# Side chains at the interface of a nanobody and holo-ACP synthase

The starting design was a 113-residue nanobody modelled against holo-[acyl-carrier-protein] synthase from Slackia equolifaciens, or possibly one domain of it.

Target: MPSPLSQGASMIVGIGTDLFRYSRLAPESLEPNDPFFRRAFTSAEQLQASERSTRFEYLAARFSAKEAIYKAISICGEEFHPGDIEIIDDEDGQPHARLSGKTKRRFERFIASSYSIHISLSHEDDHVLAFALVHTQEGA

Starting nanobody: QVQLVESGGGLVQPGRSLRLSCAASGYTVSVAIMAWYRQAPGKQRELVASIWSDGVTDYADSVKGRFTISRDNGKNTVYLQMNSLKPEDTAVYYCNVGLGKYWGQGTQVTVSS

In silico complex, binder last:
Amino acid sequence: MPSPLSQGASMIVGIGTDLFRYSRLAPESLEPNDPFFRRAFTSAEQLQASERSTRFEYLAARFSAKEAIYKAISICGEEFHPGDIEIIDDEDGQPHARLSGKTKRRFERFIASSYSIHISLSHEDDHVLAFALVHTQEGA
Amino acid sequence: QVQLVESGGGLVQPGRSLRLSCAASGYTVSVAIMAWYRQAPGKQRELVASIWSDGVTDYADSVKGRFTISRDNGKNTVYLQMNSLKPEDTAVYYCNVGLGKYWGQGTQVTVSS
């Protein structure tokens, strides 16, 4: 009886990237009262964005990160629900991702394991590149 | 590569209807956030309607009850049914995916009294 592939190892679930020219974005859809903004971003994201001098660019980067994460987890047949993928900066300004809602439930059922989501953002001129890596996490 | 091709625009009299189509290739509309925007001369581009992957729709207040966004996943196409058209609806209408990640070239709608 050979040991399973998951014995003592982390397995990559998926990788996602998204490159986005945010100068093409419709800035009116990111206004605080816009239904798109309210549905696409969590209350915590909305609050952090309101604290930024570069609010528009901040939100565009987070949306790109949500798309990257969606691509990384889409092997479980997920629909894209950006409000279920929260990107919040920690005290050091590093972005962290968390799944919620339907997206969390479907994904966690699929992988049947603990997992980690890692994201990285790069900016150049009016472009943002989002990178996402999702892997299983061997728990104690 | 992603292409969005709008069609169905034209010149119509007030009170009439038009149906716009946005045919997508290189992108699957059933898992996307798709939207129609419009831009009138001298005005900022504005959201008209959106349809989300779960089928939820949103509309600008100025078009609620008159316009309907829908999609046909089998044809990979999104539609905008525009009823009771008004001169104020005159604009270039653009199909969009992902907050502006990809745009169509636009189709002109002119409502002339």
């Amino acid at each position: 009886m050979p040991s399973p592939l998951s014995q003592g190892a982390s397995m990559i679930v998926g990788i996602g990237t998204d490159l986005f020219r945010y100068s093409r974005l419709a800035p009116e859809s990111l206004e605080p009262n816009d239904p798109f903004f309210r549905r696409a971003f969590t209350s915590a994201e909305q609050l952090q964005a309101s604290e930024r001098s570069t609010r528009f660019e901040y939100l565009a980067a987070r949306f790109s990160a949500k798309e990257a994460i969606y691509k990384a987890i889409s092997i479980c047949g997920e629909e894209f629900h950006p409000g279920d993928i929260e990107i919040i900066d920690d005290e050091d300004g590093q972005p962290h991702a968390r799944l919620s809602g339907k997206t969390k439930r479907r994904f966690e059922r699929f992988i049947a394991s603990s997992y980690s989501i890692h994201i990285s953002l790069s900016h150049e001129d009016d472009h943002v590149l989002a990178f996402a890596l999702v892997h299983t996490q061997e728990g104690a | 590569q992603v292409q969005l091709v709008e069609s169905g625009g034209g010149l119509v009299q007030p009170g009439r209807s038009l149906r716009l189509s946005c045919a997508a290739s290189g992108y699957t509309v059933s898992v996307a956030i798709m939207a129609w925007y419009r831009q009138a001369p001298g005005k900022q581009r504005e959201l008209v309607a959106s349809i989300w992957s779960d089928g939820v729709t949103d509309y600008a207040d100025s078009v609620k009850g008159r316009f309907t966004i829908s999609r046909d996943n089998g044809k990979n196409t999104v539609y905008l049914q525009m009823n009771s058209l008004k001169p104020e609806d005159t604009a270039v209408y653009y199909c969009n995916v992902g907050l502006g990640k990809y745009w169509g070239q636009g189709t002109q709608v002119t409502v002339s009294s």

Numbering runs sequentially along each chain, without an antibody scheme. All structures and effects here came from computer prediction, and none was confirmed by experiment.

The nanobody lay across helices and neighboring loops. In CDR1 and CDR2, Ile33 and Trp52 met the target's Phe36 and Pro82, while Asp54 paired with its Arg39. In CDR3, Leu99 touched the target's Leu25, Phe36 and Phe63, and Lys101 formed salt bridges to its Asp18 and Glu67. Framework residues rested against the target's Arg24, Ala26 and Glu28.

Each round made two swaps in the nanobody's parent sequence, the best design up to that point.

## Round 1: S53P and L99I

Ser53 had hydrogen-bonded to the backbone of the target's Phe80, and Leu99 had occupied the greasy patch around its Phe63. The variant's predicted binding outperformed the parent's, and both swaps were kept.

Pro53 rested on the target's Glu79. Ile99 retained leucine's partners and added a backbone hydrogen bond to the target's Ala26, while the binder's Val31 made one to Phe80. These bonds may have outweighed the one lost.

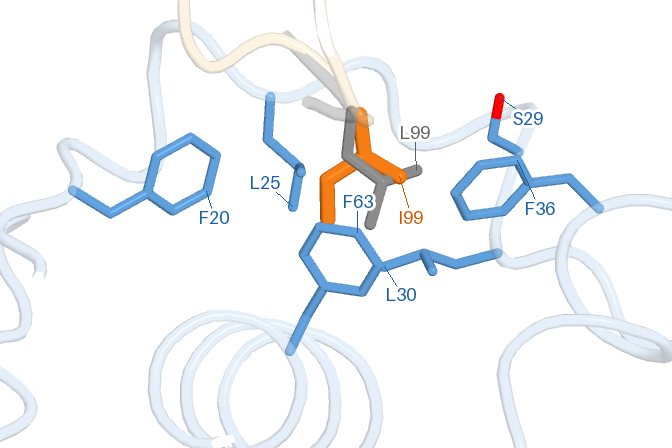
L99I beside target Leu25, Phe36 and Phe63, with the old side chain gray, the new one orange and target residues blue. The close-ups each come from a single predicted structure, whose polar contacts are dashed; some don't hold up in repeat predictions, and the text doesn't count them.

## Round 2: P53W and G100Y

Pro53 had leaned on the target's Glu79, and Gly100 had grazed its Phe20 and residues 24 to 26. Following these swaps, the modelled complex was less stable.

Trp53 reached the target's Phe36 and Arg39, and Tyr100 hydrogen-bonded to its Glu67. However, the pose shifted and the binder's Val31 lost its backbone bond. Accommodating two large rings probably cost more than their contacts repaid.

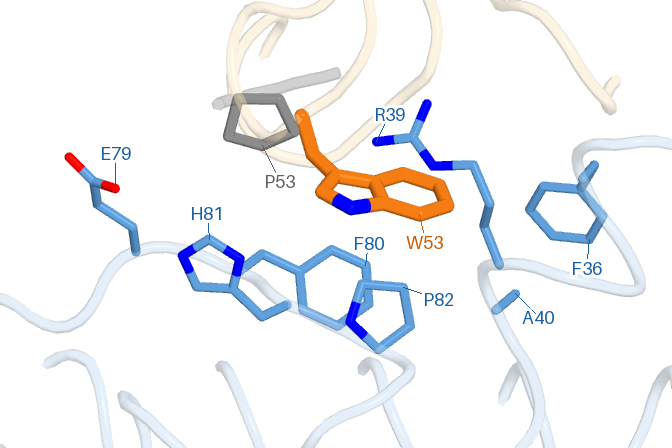
P53W with target Phe36, Arg39, Phe80 and Pro82.

## Round 3: W52Y and I99S

Consider W52Y with I99S. Trp52 had covered the target's Phe36, Arg39, Ala40 and Pro82, and Ile99 its Leu25, Phe36 and Phe63. Predicted affinity was sharply lowered.

No reliable pose emerged. Both swaps removed nonpolar surface, plausibly leaving too little to cover the target's phenylalanines.

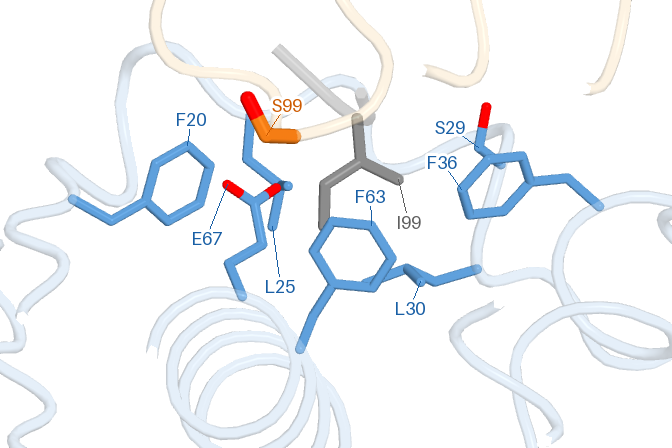
I99S, laid onto the parent's pose, with target Leu25, Phe36 and Phe63.

## Round 4: D54E and G100Q

Asp54 had paired with the target's Arg39 and touched its His81, whereas Gly100 had made little contact. Basically, the swaps pushed predicted binding far downward.

The model could not place the binder confidently. Glutamate preserves charge but lengthens the reach, and glutamine may have crowded a spot suited to glycine.

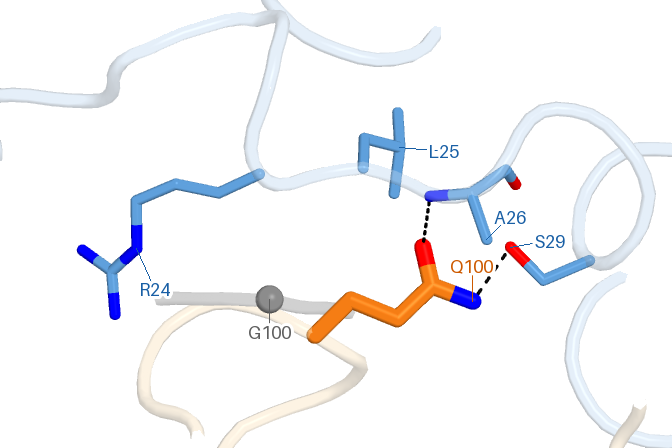
G100Q with target Arg24, Leu25 and Ala26.

## Round 5: W52Y and G100P

These swaps replaced the broad ring over the target's Phe36 and the glycine near its Arg24. According to the prediction, they made the binder much worse at holding the target.

The pose was uncertain. Tyrosine covers less area than tryptophan, and proline restricts a backbone that glycine leaves flexible, so either could have been responsible.

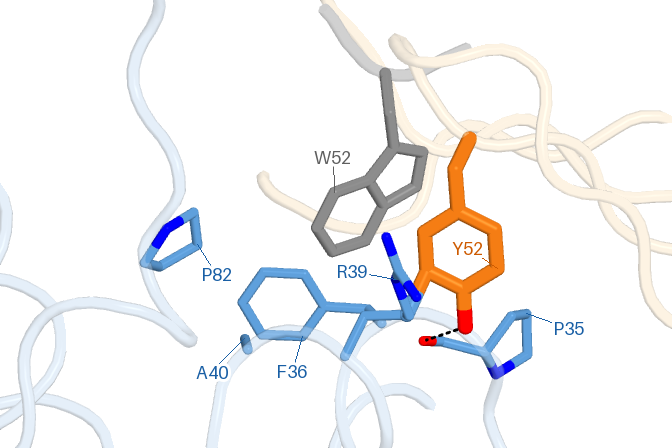
W52Y with target Phe36, Arg39, Ala40 and Pro82.

## Round 6: V31T and P53S

Val31 and Pro53 had both touched the target's Glu79, with Val31 also bonded to its Phe80 backbone. Predicted affinity afterward stood above that of the parent sequence, and both swaps were carried forward.

Ser53 recovered its original hydrogen bond, while Thr31 only brushed the target's Tyr70 and Phe80. The binder's Ile33 regained the target's Phe63, and Ile99 reached its Ala60, suggesting snugger seating. Proline had evidently been dispensable.

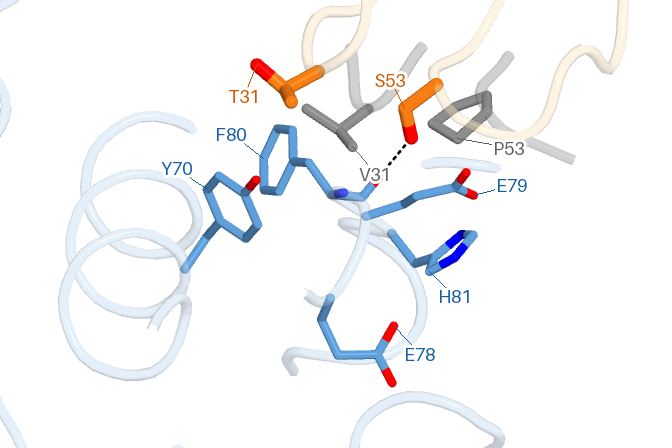
V31T and P53S with target Tyr70, Glu79 and Phe80.

## Round 7: S53E and D58N

Ser53 had bonded to the target's Phe80 backbone, and Asp58 had by now paired with its Arg39. The variant's computed binding fell far short of the parent's.

Glu53 hydrogen-bonded to the target's His81 but sat near its Glu79, where like charges probably repelled. Asn58 touched the target's Pro35, and the binder's Asp54 took over the salt bridge.

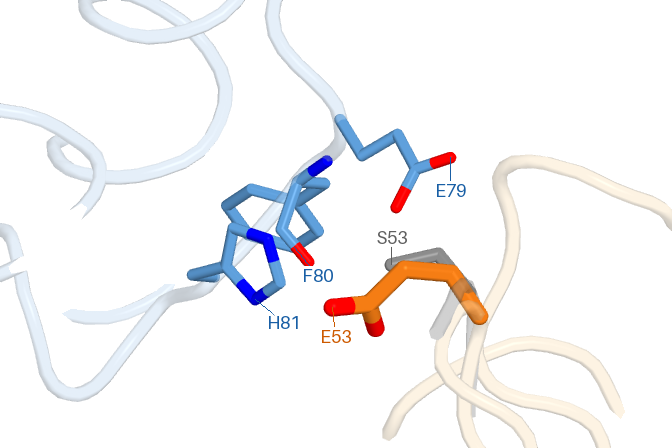
S53E with target Glu79, Phe80 and His81.

## Round 8: S53N and I99T

Ser53 had supplied a short hydrogen bond donor, and Ile99 had nestled among the target's Phe20, Leu25, Phe36, Ala60 and Phe63. Following the swaps, the complex was predicted to be much less stable.

No dependable pose was found. Threonine branches like isoleucine but would bring a hydroxyl into oily surroundings, and asparagine may have been too long for serine's place.

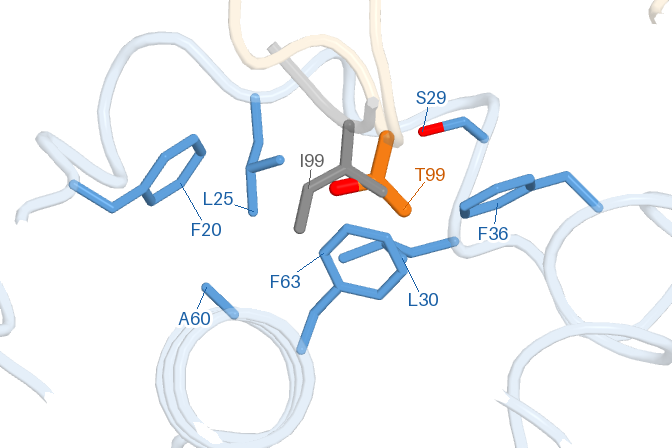
I99T with target Phe20, Leu25, Phe36 and Phe63.

## Round 9: G100R and Y102E

Consider two residues that had scarcely touched the target, Gly100 and Tyr102, both near its Arg24. With these swaps, expected affinity was greatly lowered.

The binder had no convincing placement, leaving no contacts to explain the loss. Position 100 had now fared poorly with four different replacements, hinting that glycine's size or flexibility mattered.

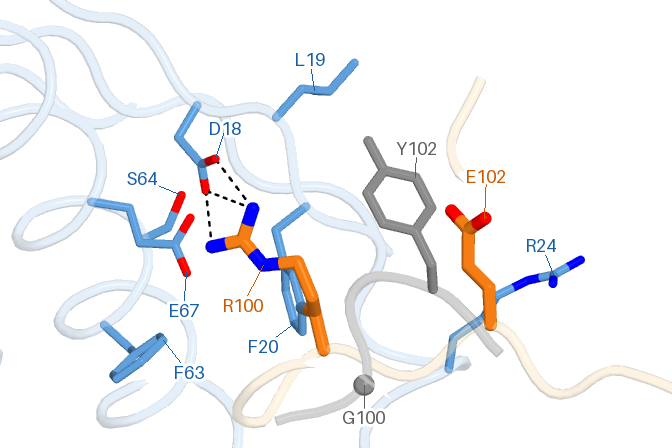
G100R and Y102E with target Asp18, Phe20, Arg24 and Glu67.

## Round 10: I33D and W52F

Ile33 had touched the target's Phe36, Phe63, Phe80 and Pro82, with Trp52 alongside. Basically, this pair drove modelled binding steeply downward.

Asp33 kept only the target's Phe36, and Phe52 lost its Ala40 and Pro82. A charge among aromatic rings and a smaller ring beside it probably both weakened the packing.

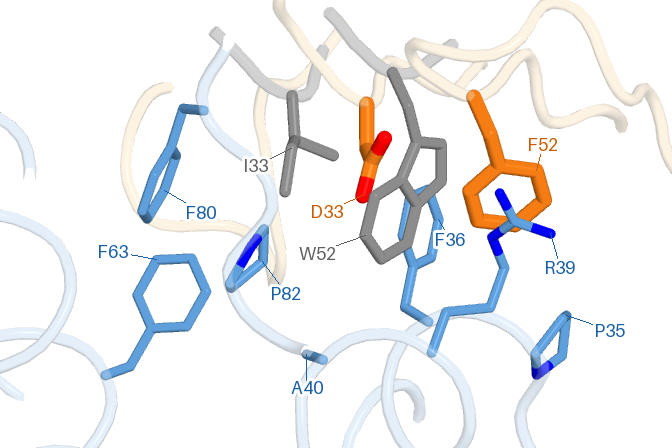
W52F and I33D with target Phe36, Arg39, Phe63 and Pro82.

## Round 11: V56I and G98K

Val56 had skimmed the target's Arg39, and Gly98 its Phe36 and Phe63. According to the prediction, the swaps left the binder far worse at holding on.

No trustworthy pose resulted. Burying lysine's charge beside phenylalanines seemed a likelier cause than isoleucine's extra carbon, though neither was tested alone.

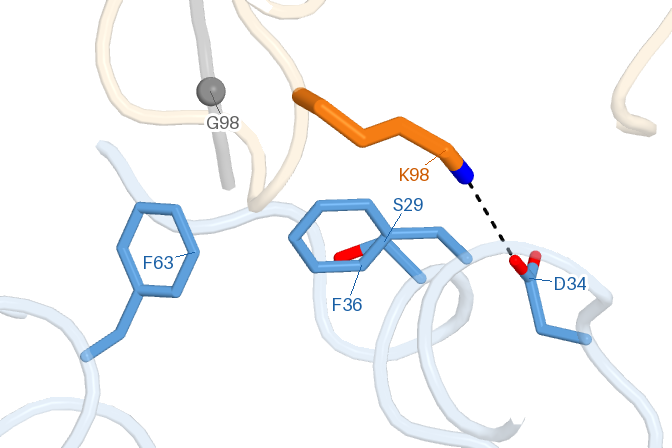
G98K with target Ser29, Phe36 and Phe63.

## Round 12: G98N and K101F

Gly98 had contributed little contact, but Lys101 had paired with the target's Asp18, touched its Phe20 and bonded to its Leu19 and Arg24. Computed affinity afterward stood far below the parent's.

The model settled on no clear pose. Phenylalanine could not replace the salt bridge, and asparagine was probably too polar for its aromatic surroundings.

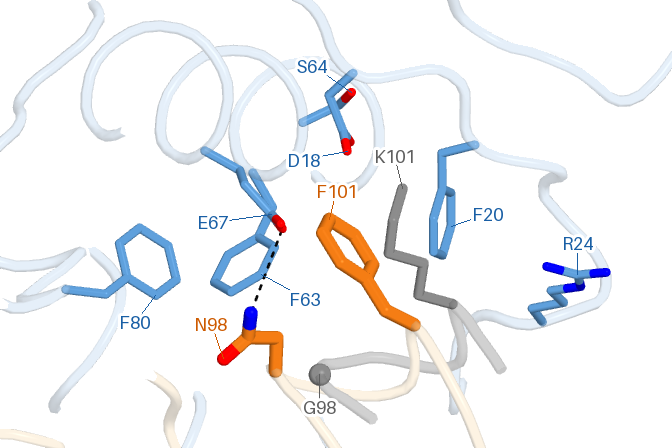
K101F and G98N with target Asp18, Phe20, Phe63 and Glu67.

## Round 13: G98E and K101D

Again Gly98, near the target's Phe63, was exchanged along with Lys101, the partner of its Asp18. The variant was predicted to underperform the parent sequence by a wide margin.

Its placement was unresolved. Both swaps brought negative charge toward the target's Asp18 and Glu67, making repulsion a reasonable explanation.

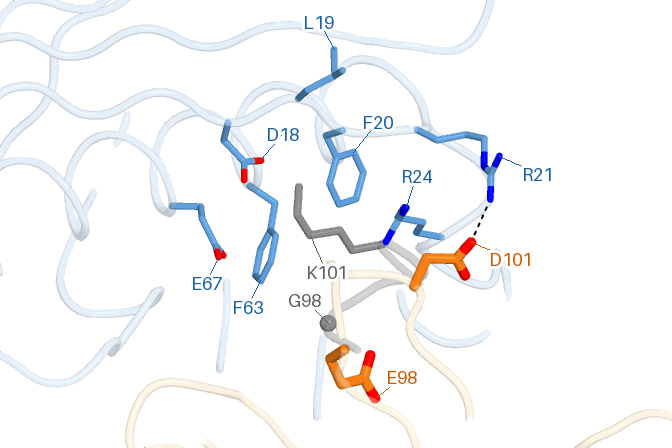
K101D and G98E with target Asp18, Arg24, Phe63 and Glu67.

## Round 14: D58F and G98M

Asp58 had formed a salt bridge with the target's Arg39, and Gly98 had lain just beside its Phe36 and Phe63. Following these swaps, the modelled complex was more stable, and both entered the parent sequence.

Phe58 lay against the target's Pro35 and Arg39, and Met98 against its Phe63, Glu67 and Phe80. The binder's Asp54 assumed the salt bridge, and its Tyr27 hydrogen-bonded to the target's Glu67. Flexible, nonpolar methionine plausibly filled space that polar residues could not, although its share of the gain was not isolated.

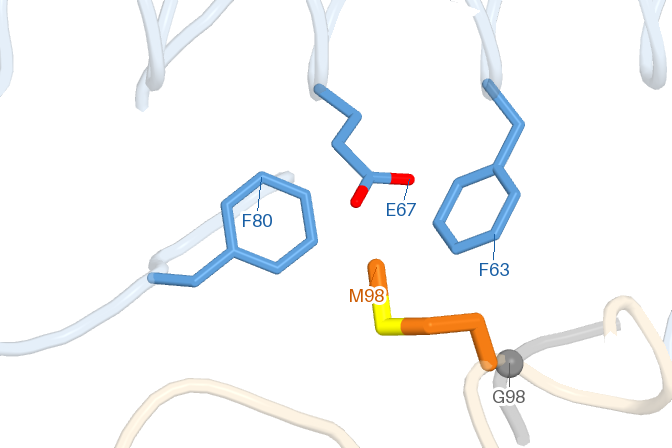
G98M with target Phe63, Glu67 and Phe80.

## Round 15: D54Q and I99Y

Consider D54Q with I99Y. Asp54 had held the target's Arg39, and Ile99 had fitted among its Leu25, Ser29, Leu30, Phe36 and Phe63. Predicted affinity was lowered drastically.

No credible pose remained. Glutamine removed the charge needed for the salt bridge, and tyrosine was probably too bulky for isoleucine's pocket.

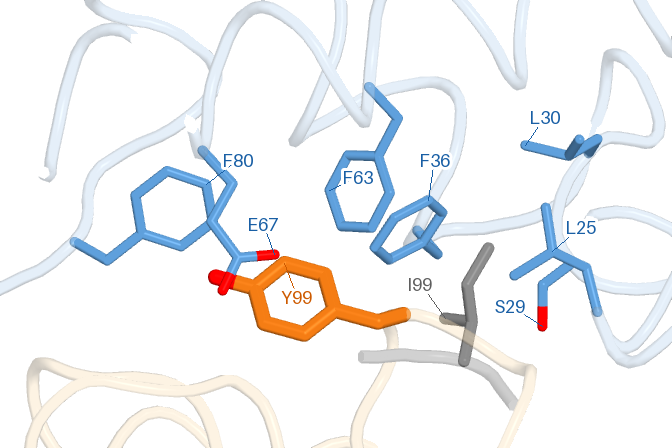
I99Y, laid onto the parent's pose, with target Leu25, Leu30, Phe36 and Phe63.

## Round 16: I99L and K101Y

Ile99 had filled that same pocket, while Lys101 had bridged the target's Asp18 and Glu67. Basically, the swaps sent expected binding far downward.

The binder shifted, putting Leu99 against the target's Glu67, Tyr70 and Phe80, and Tyr101 against its Lys71. Because leucine had fitted the pocket in the starting design, losing lysine's salt bridges was the likelier cause.

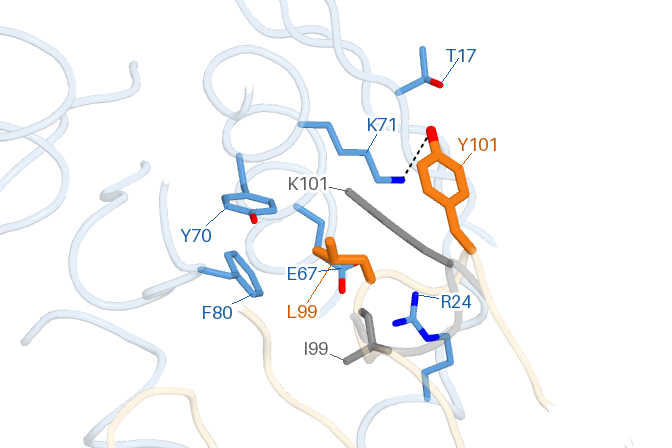
I99L and K101Y, with the old binder laid onto the new pose, near target Glu67, Tyr70, Lys71 and Phe80.

## Round 17: Y27F and W52D

Tyr27 had hydrogen-bonded to the target's Glu67, and Trp52 had still covered its Phe36, Arg39, Ala40 and Pro82. According to the prediction, the swaps made the binder far worse at gripping the target.

The pose could not be established. Phenylalanine lacked the bonding hydroxyl, and aspartate gave up the broad ring, probably the heavier loss.

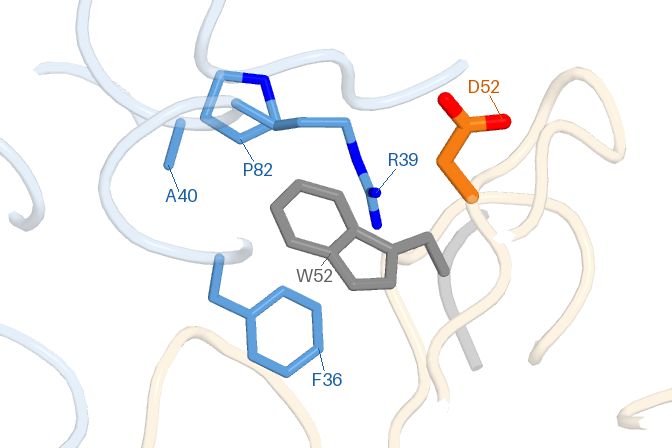
W52D with target Phe36, Arg39, Ala40 and Pro82.

## The final design and the target's preferences

The best design came from round 14 and differed from the start by V31T, D58F, G98M and L99I. Its predicted binding was far better than the starting design's, with moderate confidence in the interface.

Final nanobody: QVQLVESGGGLVQPGRSLRLSCAASGYTVSTAIMAWYRQAPGKQRELVASIWSDGVTFYADSVKGRFTISRDNGKNTVYLQMNSLKPEDTAVYYCNVMIGKYWGQGTQVTVSS

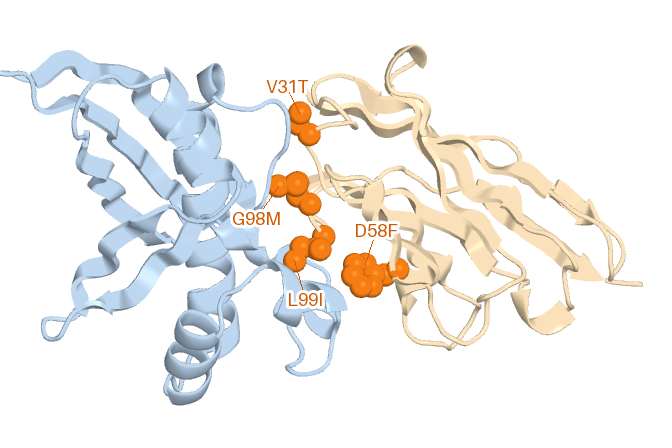
The final complex, with the target pale blue, the binder pale orange and side chains that differ from the start as orange spheres.

Since swaps came in pairs, preferences at single positions remained inferences. The predictions favored nonpolar cover for the target's Phe36, Phe63 and Phe80, supplied by the binder's Ile33, full-sized Trp52, flexible Met98 and medium-sized Ile99. Around that core they favored Lys101 between the target's Asp18 and Glu67, short acidic Asp54 and aromatic Phe58 at its Arg39, and small Ser53 at its Phe80 backbone.

They disfavored polar or charged side chains at binder positions 33, 98 and 99, anything smaller than tryptophan at 52, bulk or negative charge at 53, loss of the positive charge at 101, and every replacement tried for Gly100.